# Substitutions in a minibinder designed against Rhizobium ribosomal-protein-alanine N-acetyltransferase

The target is ribosomal-protein-alanine N-acetyltransferase from Rhizobium.

Target sequence: MSLRSPDIGDCDDFHGLLQIPEVTRFSDLPDAPKIAQARRSMKWMCEAYAKGKGCAWIIEDRMSGRVLGAIRFNRIDRHWKWAELGYEIHPSVWGTGLMTEAVKAVTKCGFDHFSLNRIEAWTLPGNTASDRVLEKAGFRYEGTLRQKAWFKDAFHDFRMFGCIAGQSI

Starting binder sequence: SSDDFEDVVVETLLFYDMRSDLSQFTDEELEIILRSLSEMIKKTGNEEFAEYYERVRAEYLRRKRQ

The two are predicted to dock like this:
């Protein structure tokens, strides 16, 4: 498993990843999206940094170069010095500790390269695997925002996690 | 290991920065970019980073003369 910059040529692999139910189960990304929807997401990832909206990395299989996932700052507030972290990953990477290491590296980059003070993430209720990844990466549970978002024909609670610069264990 | 990911994560951002207009960076951001480039040049010997380093340094010093 390795990280790299996104490329528009990753769209077919990314679309294939999003067809896996477990990948989108706890996500605001559509279940089994159409190729056009995946292409819009990939375009955003390729352009986010230059547009000042965020930043994205592809998680790839070292052997094949195939897309295993993505990790992103979905939002960066450079004035108040915080960002929102998000990620999706192929089930084959679950339980390996590799996702935790990727989250730690991107989080450190946020503190060091973007001069952020806070990085936050949300999980949906029941996503215990992601909760554990965040906790192992030094994020702290901060509470639940009730019915924070509307997607997939429902309102969803967000379980909020935060990581503060200089609070490494 | 997370050290391997840390280098790749930073390297990716430096490639993004190289495609950006220097005018979009504050003085503080230029300082961070210079530090990151210096570390990555030392680790990798990457000539594109070394060339970019000199461009960023020249702009930073130009701003300090104002």
């Amino acid at each position: 498993m390795s990280l790299r910059s996104p490329d528009i040529g990753d769209c077919d692999d990314f679309h294939g990843l999003l067809q896996i139910p477990e990948v989108t189960r706890f996500s605001d990304l559509p279940d089994a999206p159409k190729i056009a929807q995946a292409r819009r997401s990939m375009k955003w990832m390729c352009e986010a940094y230059a547009k000042g909206k965020g930043c994205a990395w592809i998680i790839e299989d070292r052997m094949s170069g195939r897309v295993l996932g993505a990790i992103r700052f979905n939002r960066i507030d450079r004035h108040w010095k915080w960002a929102e972290l998000g990620y999706e990953i192929h089930p084959s990477v679950w339980g390996t500790g590799l996702m935790t290491e990727a989250v730690k590296a991107v989080t450190k980059c946020g503190f060091d390269h973007f001069s952020l003070n806070r990085i936050e993430a949300w999980t949906l209720p029941g996503n215990t695997a992601s909760d554990r990844v965040l906790e192992k990466a030094g994020f702290r549970y901060e509470g639940t925002l009730r019915q924070k978002a509307w997607f997939k024909d429902a309102f969803h609670d967000f379980r909020m996690f935060g990581c503060i610069a200089g609070q490494s264990i | 290991s997370s050290d391997d990911f840390e280098d790749v994560v930073v390297e990716t951002l430096l490639f993004y920065d190289m495609r950006s207009d220097l005018s979009q960076f504050t003085d503080e951001e230029l300082e961070i970019i210079l530090r990151s480039l210096s570390e990555m040049i030392k680790k990798t010997g990457n000539e594109e980073f070394a060339e970019y380093y000199e461009r960023v340094r020249a702009e930073y010093l130009r701003r300090k003369r104002q």

All structures and binding outcomes described here are computed predictions, and none has been checked by experiment.

## 1. Glu28 to Gln

Changing binder Glu28 to Gln leaves predicted affinity about where it was. Neither side chain at this helix 2 position makes a lasting contact with the target, which may be why removing the charge matters little here. The starting design remains the current lead.

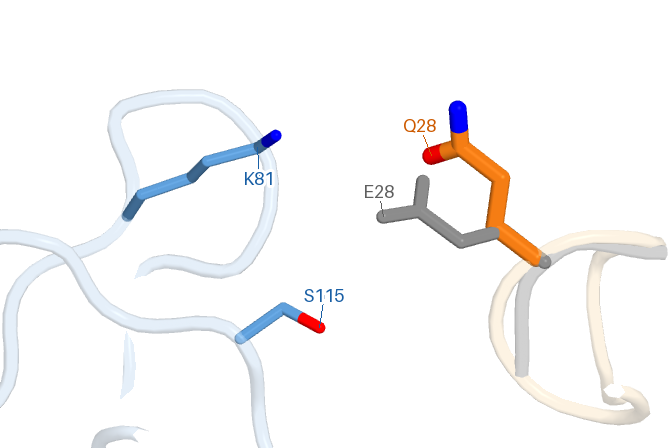
Glu28 to Gln, with the old side chain in gray, the new one in orange, and target Lys81 and Ser115 in blue. Each close-up shows one of several predicted models, with close polar atoms joined by dashes; the discussion ignores those that don't recur across predictions.

## 2. Phe5 to Met

Phe5 to Met, in binder helix 1, is neither favored nor disfavored by the calculation. The phenyl ring lies against target Met1, Leu3, Glu101 and Ala102. Methionine covers much the same patch, exchanging Met1 for Ala105, while binder Ser2 stops packing against target Glu101. A long, flexible hydrophobic side chain appears able to stand in for the ring. The substitution is not kept.

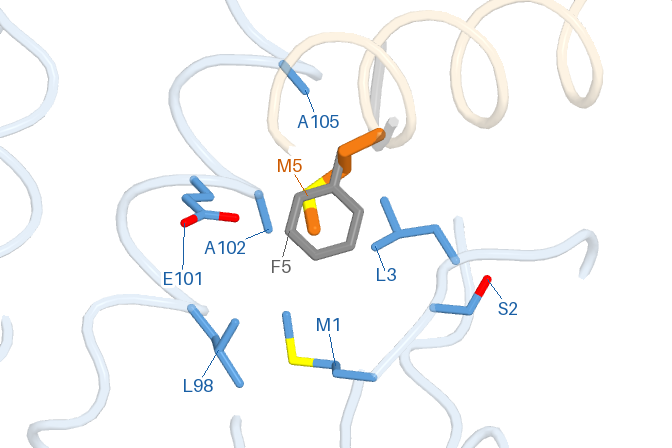
Phe5 to Met, with target residues including Met1, Leu3, Glu101, Ala102 and Ala105.

## 3. Tyr53 to Trp

The Tyr53 to Trp mutant is expected to bind about as well as the current lead. This position in binder helix 3 stays clear of the target with either aromatic residue, so the larger ring adds nothing to the interface. Tyr53 stays.

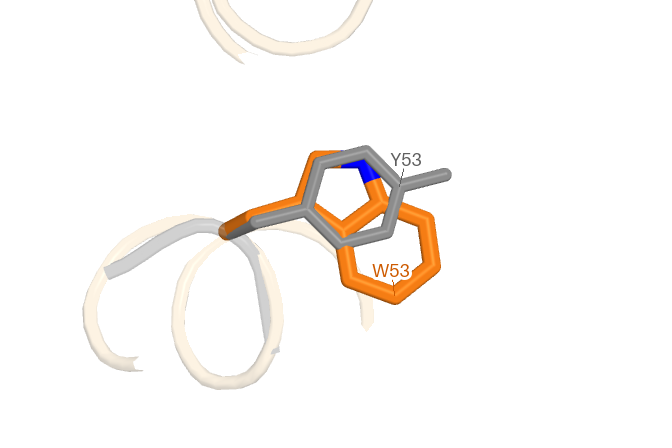
Tyr53 to Trp, with no target residue near enough to be drawn.

## 4. Val9 to Phe

Val9 to Phe is predicted to impair binding. Valine projects from binder helix 1 toward target Trp57, Val106 and Cys109, whereas the mutant cannot be placed reliably on the target. Although the site is hydrophobic, it probably has too little room for a phenyl ring. The current lead keeps Val9.

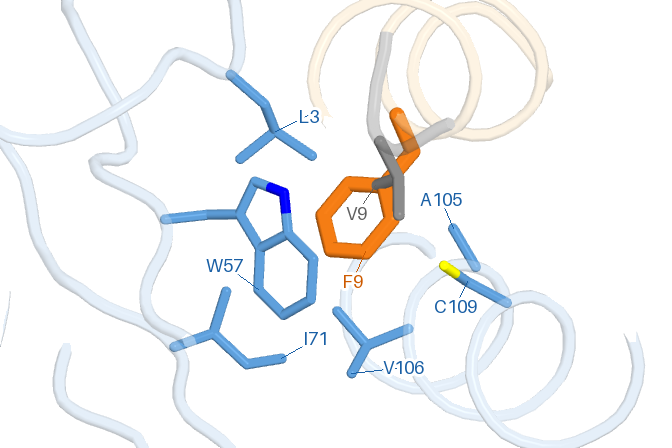
Val9 to Phe, with target residues including Trp57, Ala105, Val106 and Cys109.

## 5. Phe5 to Ala

Predicted affinity falls on changing binder Phe5 to Ala. The mutant has no dependable bound model, so its contacts are unknown. A methyl group presumably cannot span the target surface around Leu3, Glu101 and Ala102 that both phenylalanine and methionine cover. Phe5 is retained.

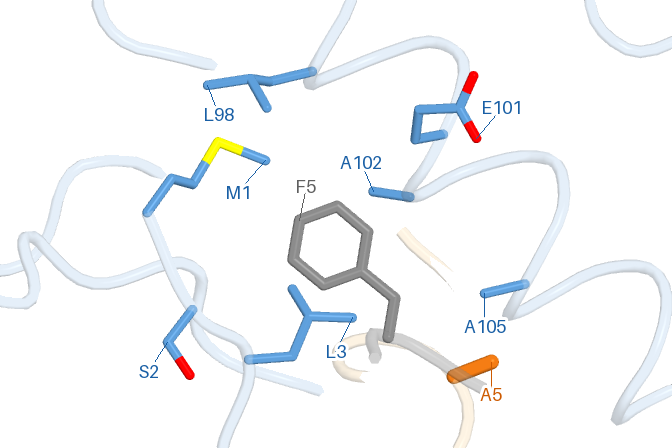
Phe5 to Ala, overlaid on the earlier design's pose, with target residues including Met1, Leu3, Glu101 and Ala102.

## 6. Ile32 to Thr

Ile32 to Thr, in binder helix 2, makes no appreciable difference to predicted binding. Both β-branched side chains rest against target His113, suggesting that this contact tolerates a smaller, more polar partner. Elsewhere, binder Tyr16 loses its packing with target Cys55 and its hydrogen bond to the backbone of target Ala56, without an evident cost. The current lead is unchanged.

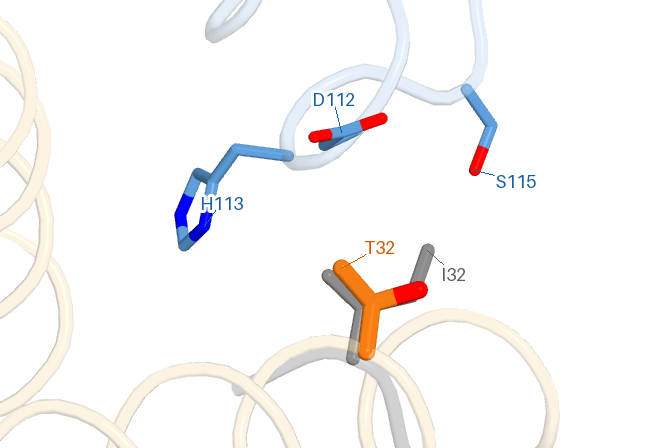
Ile32 to Thr, with target Asp112, His113 and Ser115.

## 7. Thr12 to Ala

Thr12 to Ala is predicted to destabilize the complex. Threonine, in binder helix 1, sits against target Ser5 and Trp57, and the position of the mutant on the target is uncertain. Alanine lacks the hydroxyl and methyl branches, and this particular binder sequence may depend on the packing they provide. The substitution is dropped.

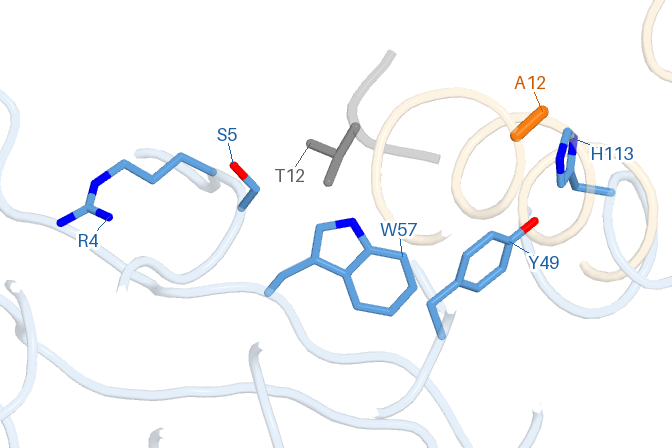
Thr12 to Ala, overlaid on the earlier design's pose, with target residues including Arg4, Ser5 and Trp57.

## 8. Val10 to Leu

The Val10 to Leu mutant is expected to be a stronger binder. Valine at this helix 1 position has no persistent contact with the target, but leucine reaches target Cys109 and His113. Its extra length probably widens the packed face of the helix, and leucine also generally suits a helix better than valine does. This mutant becomes the current lead.

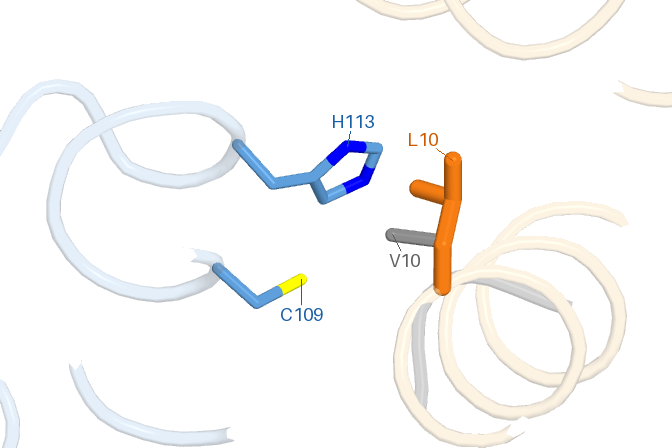
Val10 to Leu, with target Cys109 and His113.

## 9. Val9 to Ala

Val9 to Ala is favored by the calculation. In the current lead, binder Val9 packs against target Trp57, Ala105, Val106 and Cys109. Alanine gives up that packing and keeps only the backbone hydrogen bond to Trp57. Binder Phe5 gains contact with target Leu98, while binder Ser2 and Leu13 lose their packing against target Glu101 and Cys109, respectively.

The contacts alone do not explain the gain. Taken with the phenylalanine result, it suggests a tight site where a small, helix-favoring residue lets the binder settle more comfortably. Ala9 is carried forward with Leu10.

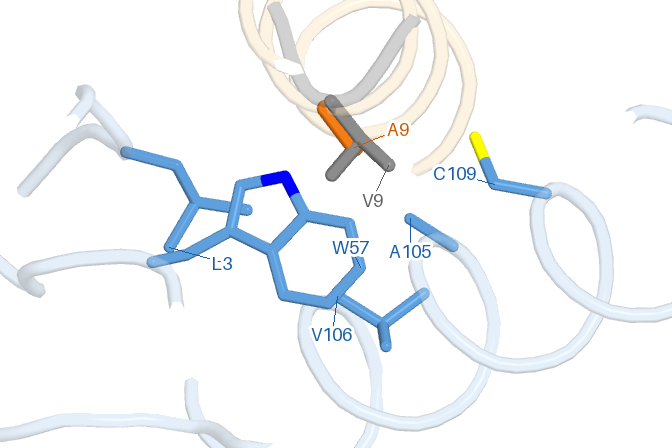
Val9 to Ala, with target Leu3, Trp57, Ala105, Val106 and Cys109.

## 10. Asp17 to Gln

Predicted affinity rises with Asp17 to Gln in binder helix 1. Aspartate forms hydrogen bonds to target Tyr49 and His113. Glutamine loses the bond to His113, but both hydrogen-bonds to Tyr49 and packs against it. Binder Ala9 and Leu13 now touch target Cys109, and Leu13 also trades target Trp57 for Tyr49.

The longer, neutral side chain may suit the tyrosine because it offers nonpolar surface as well as a polar tip. Gln17 joins the current lead.

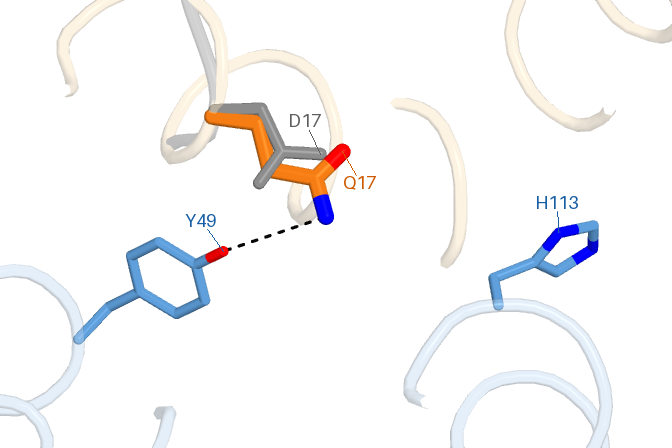
Asp17 to Gln, with target Tyr49 and His113.

## 11. Leu10 to Gln

The Leu10 to Gln mutant is expected to be a weaker binder. Both residues lie against target His113, although binder Phe15 loses its contact with target Ser5 in the mutant. Since valine falls short of the histidine and glutamine reaches it, the advantage of leucine seems to combine length with nonpolar character. Leu10 is retained.

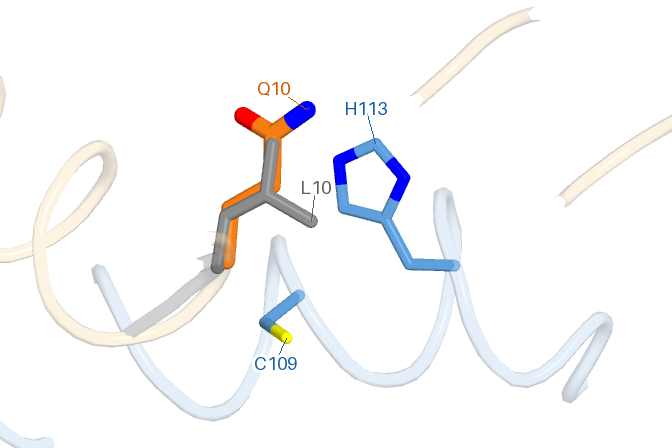
Leu10 to Gln, with target Cys109 and His113.

## 12. Val8 to Ala

Val8 to Ala, in binder helix 1, is predicted to stabilize the complex. Alanine preserves the contact that valine makes with target Leu3, and the neighboring binder Ala9 gains packing against target Trp57. The smaller side chain may let the helix lie closer to the target, or alanine may help by favoring the helix itself. Ala8 is added to the current lead.

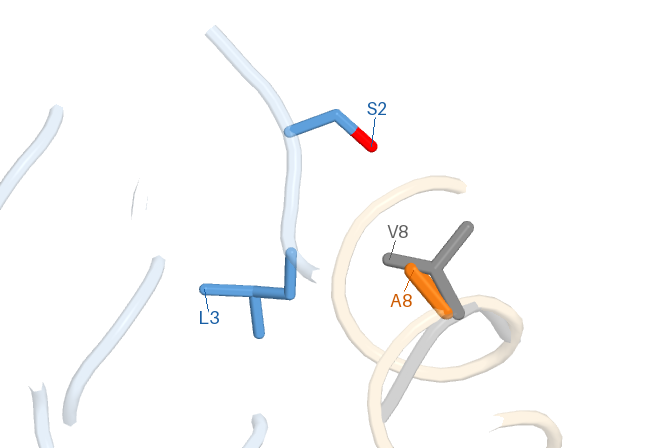
Val8 to Ala, with target Ser2 and Leu3.

## 13. Asp4 to Ser

Predicted affinity holds steady with Asp4 to Ser. Neither residue, near the start of binder helix 1, engages the target consistently, so the charge appears unimportant to the interface. The substitution is not carried forward.

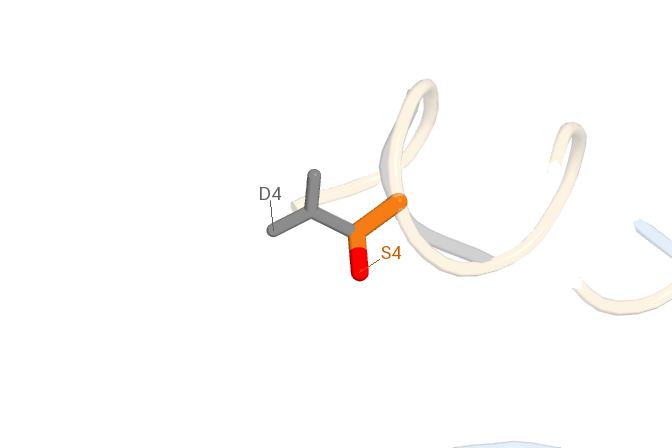
Asp4 to Ser, with no target residue close enough to be shown.

## 14. Phe5 to Met

Phe5 to Met, now made in the current lead, is again neutral in the calculation. Both binder side chains contact target Met1, Leu3, Glu101 and Ala102, with methionine touching target Ala105 in place of target Ser2. The result supports the inference that hydrophobic bulk matters more here than aromaticity. Phe5 stays.

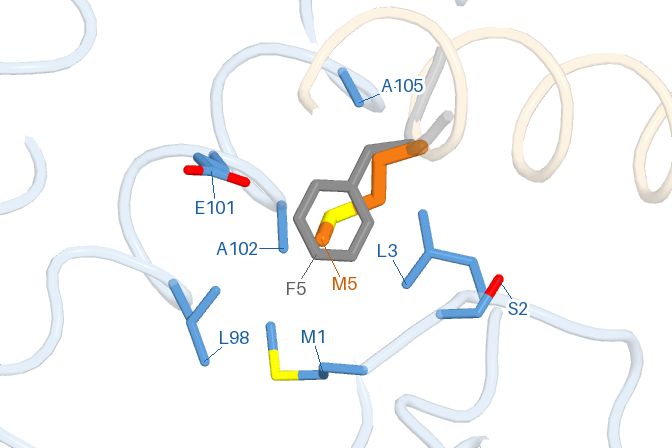
Phe5 to Met, with target residues including Met1, Ser2, Leu3, Glu101, Ala102 and Ala105.

## 15. Phe25 to Ile

Phe25 to Ile is disfavored by the calculation. Phenylalanine, in the loop between binder helices 1 and 2, only grazes target Tyr49, and isoleucine makes no sustained contact. The adjacent binder Gln24 also loses its backbone hydrogen bond to target Arg78. The cost may therefore be indirect, with the ring helping to hold the loop in a shape that allows this bond. The current lead keeps Phe25.

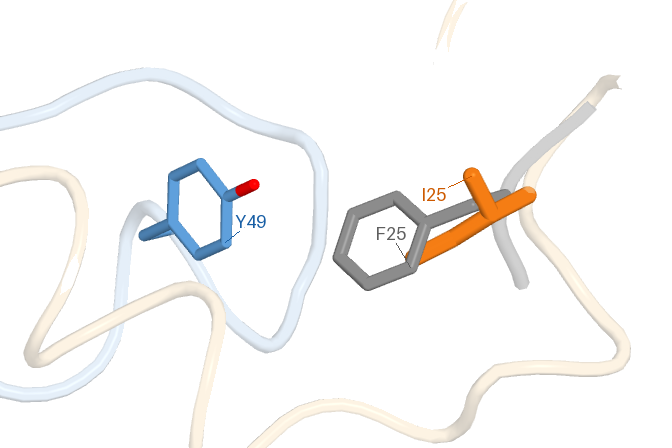
Phe25 to Ile, with target Tyr49.

## 16. Thr12 to Ala

Thr12 to Ala, repeated in the current lead, leaves predicted binding essentially unchanged. Threonine contacts target Arg4, Ser5 and Trp57, and alanine keeps Arg4 and Ser5. Binder Tyr16 gains packing against target Pro6, while binder Leu13 loses it against target Cys109.

The same substitution is predicted to impair binding in the starting design, so the intervening changes to helix 1 may have made the interface less reliant on threonine. Which of them is responsible is not resolved. Thr12 is retained.

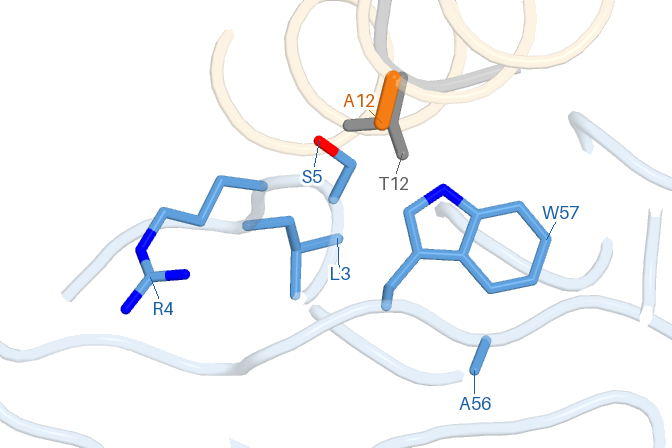
Thr12 to Ala, with target Leu3, Arg4, Ser5, Ala56 and Trp57.

## Final design and preferences of the target

The best design is mutant 12, which combines Val8 to Ala, Val9 to Ala, Val10 to Leu and Asp17 to Gln. It is expected to be a far stronger binder than the starting design, and its interface is modelled with confidence.

Final binder sequence: SSDDFEDAALETLLFYQMRSDLSQFTDEELEIILRSLSEMIKKTGNEEFAEYYERVRAEYLRRKRQ

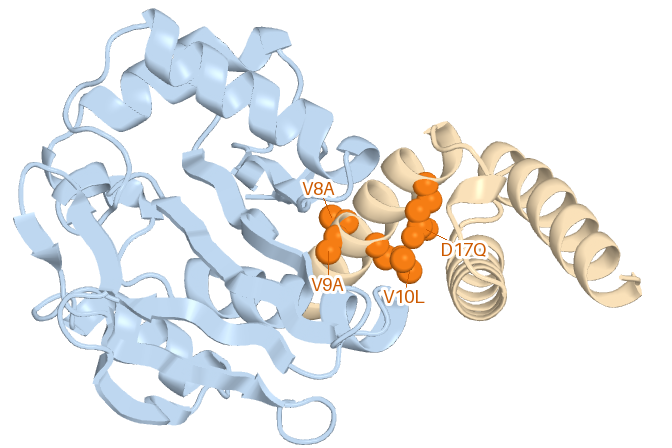
The final complex, with the target in pale blue, the binder in pale orange and the side chains that differ from the start as orange spheres.

The predictions favor an interface carried mainly by binder helix 1, with side-chain size matched to each site. Position 5 calls for a large hydrophobic residue, Phe or Met, against target Leu3, Glu101 and Ala102. Alanine is preferred to valine at positions 8 and 9, which face target Leu3 and Trp57, respectively. Leucine at position 10 supplies nonpolar reach to target His113, and glutamine at position 17 offers target Tyr49 both packing and a hydrogen bond. Threonine is the safer choice at position 12, although the final design tolerates alanine.

Binder Leu13 and Tyr16 also pack around target Tyr49, but neither is varied here. Helix 2 meets target His113 through Ser36 and Ile32, and the starting design accepts threonine at position 32. In the final model, binder Glu28 and Glu29 form salt bridges with target Lys81 and Arg78, respectively, whose value in that design is untested.

The predictions argue against a bulky ring at binder position 9, truncation to alanine at position 5, a polar amide at position 10, and isoleucine in place of Phe25 in the loop.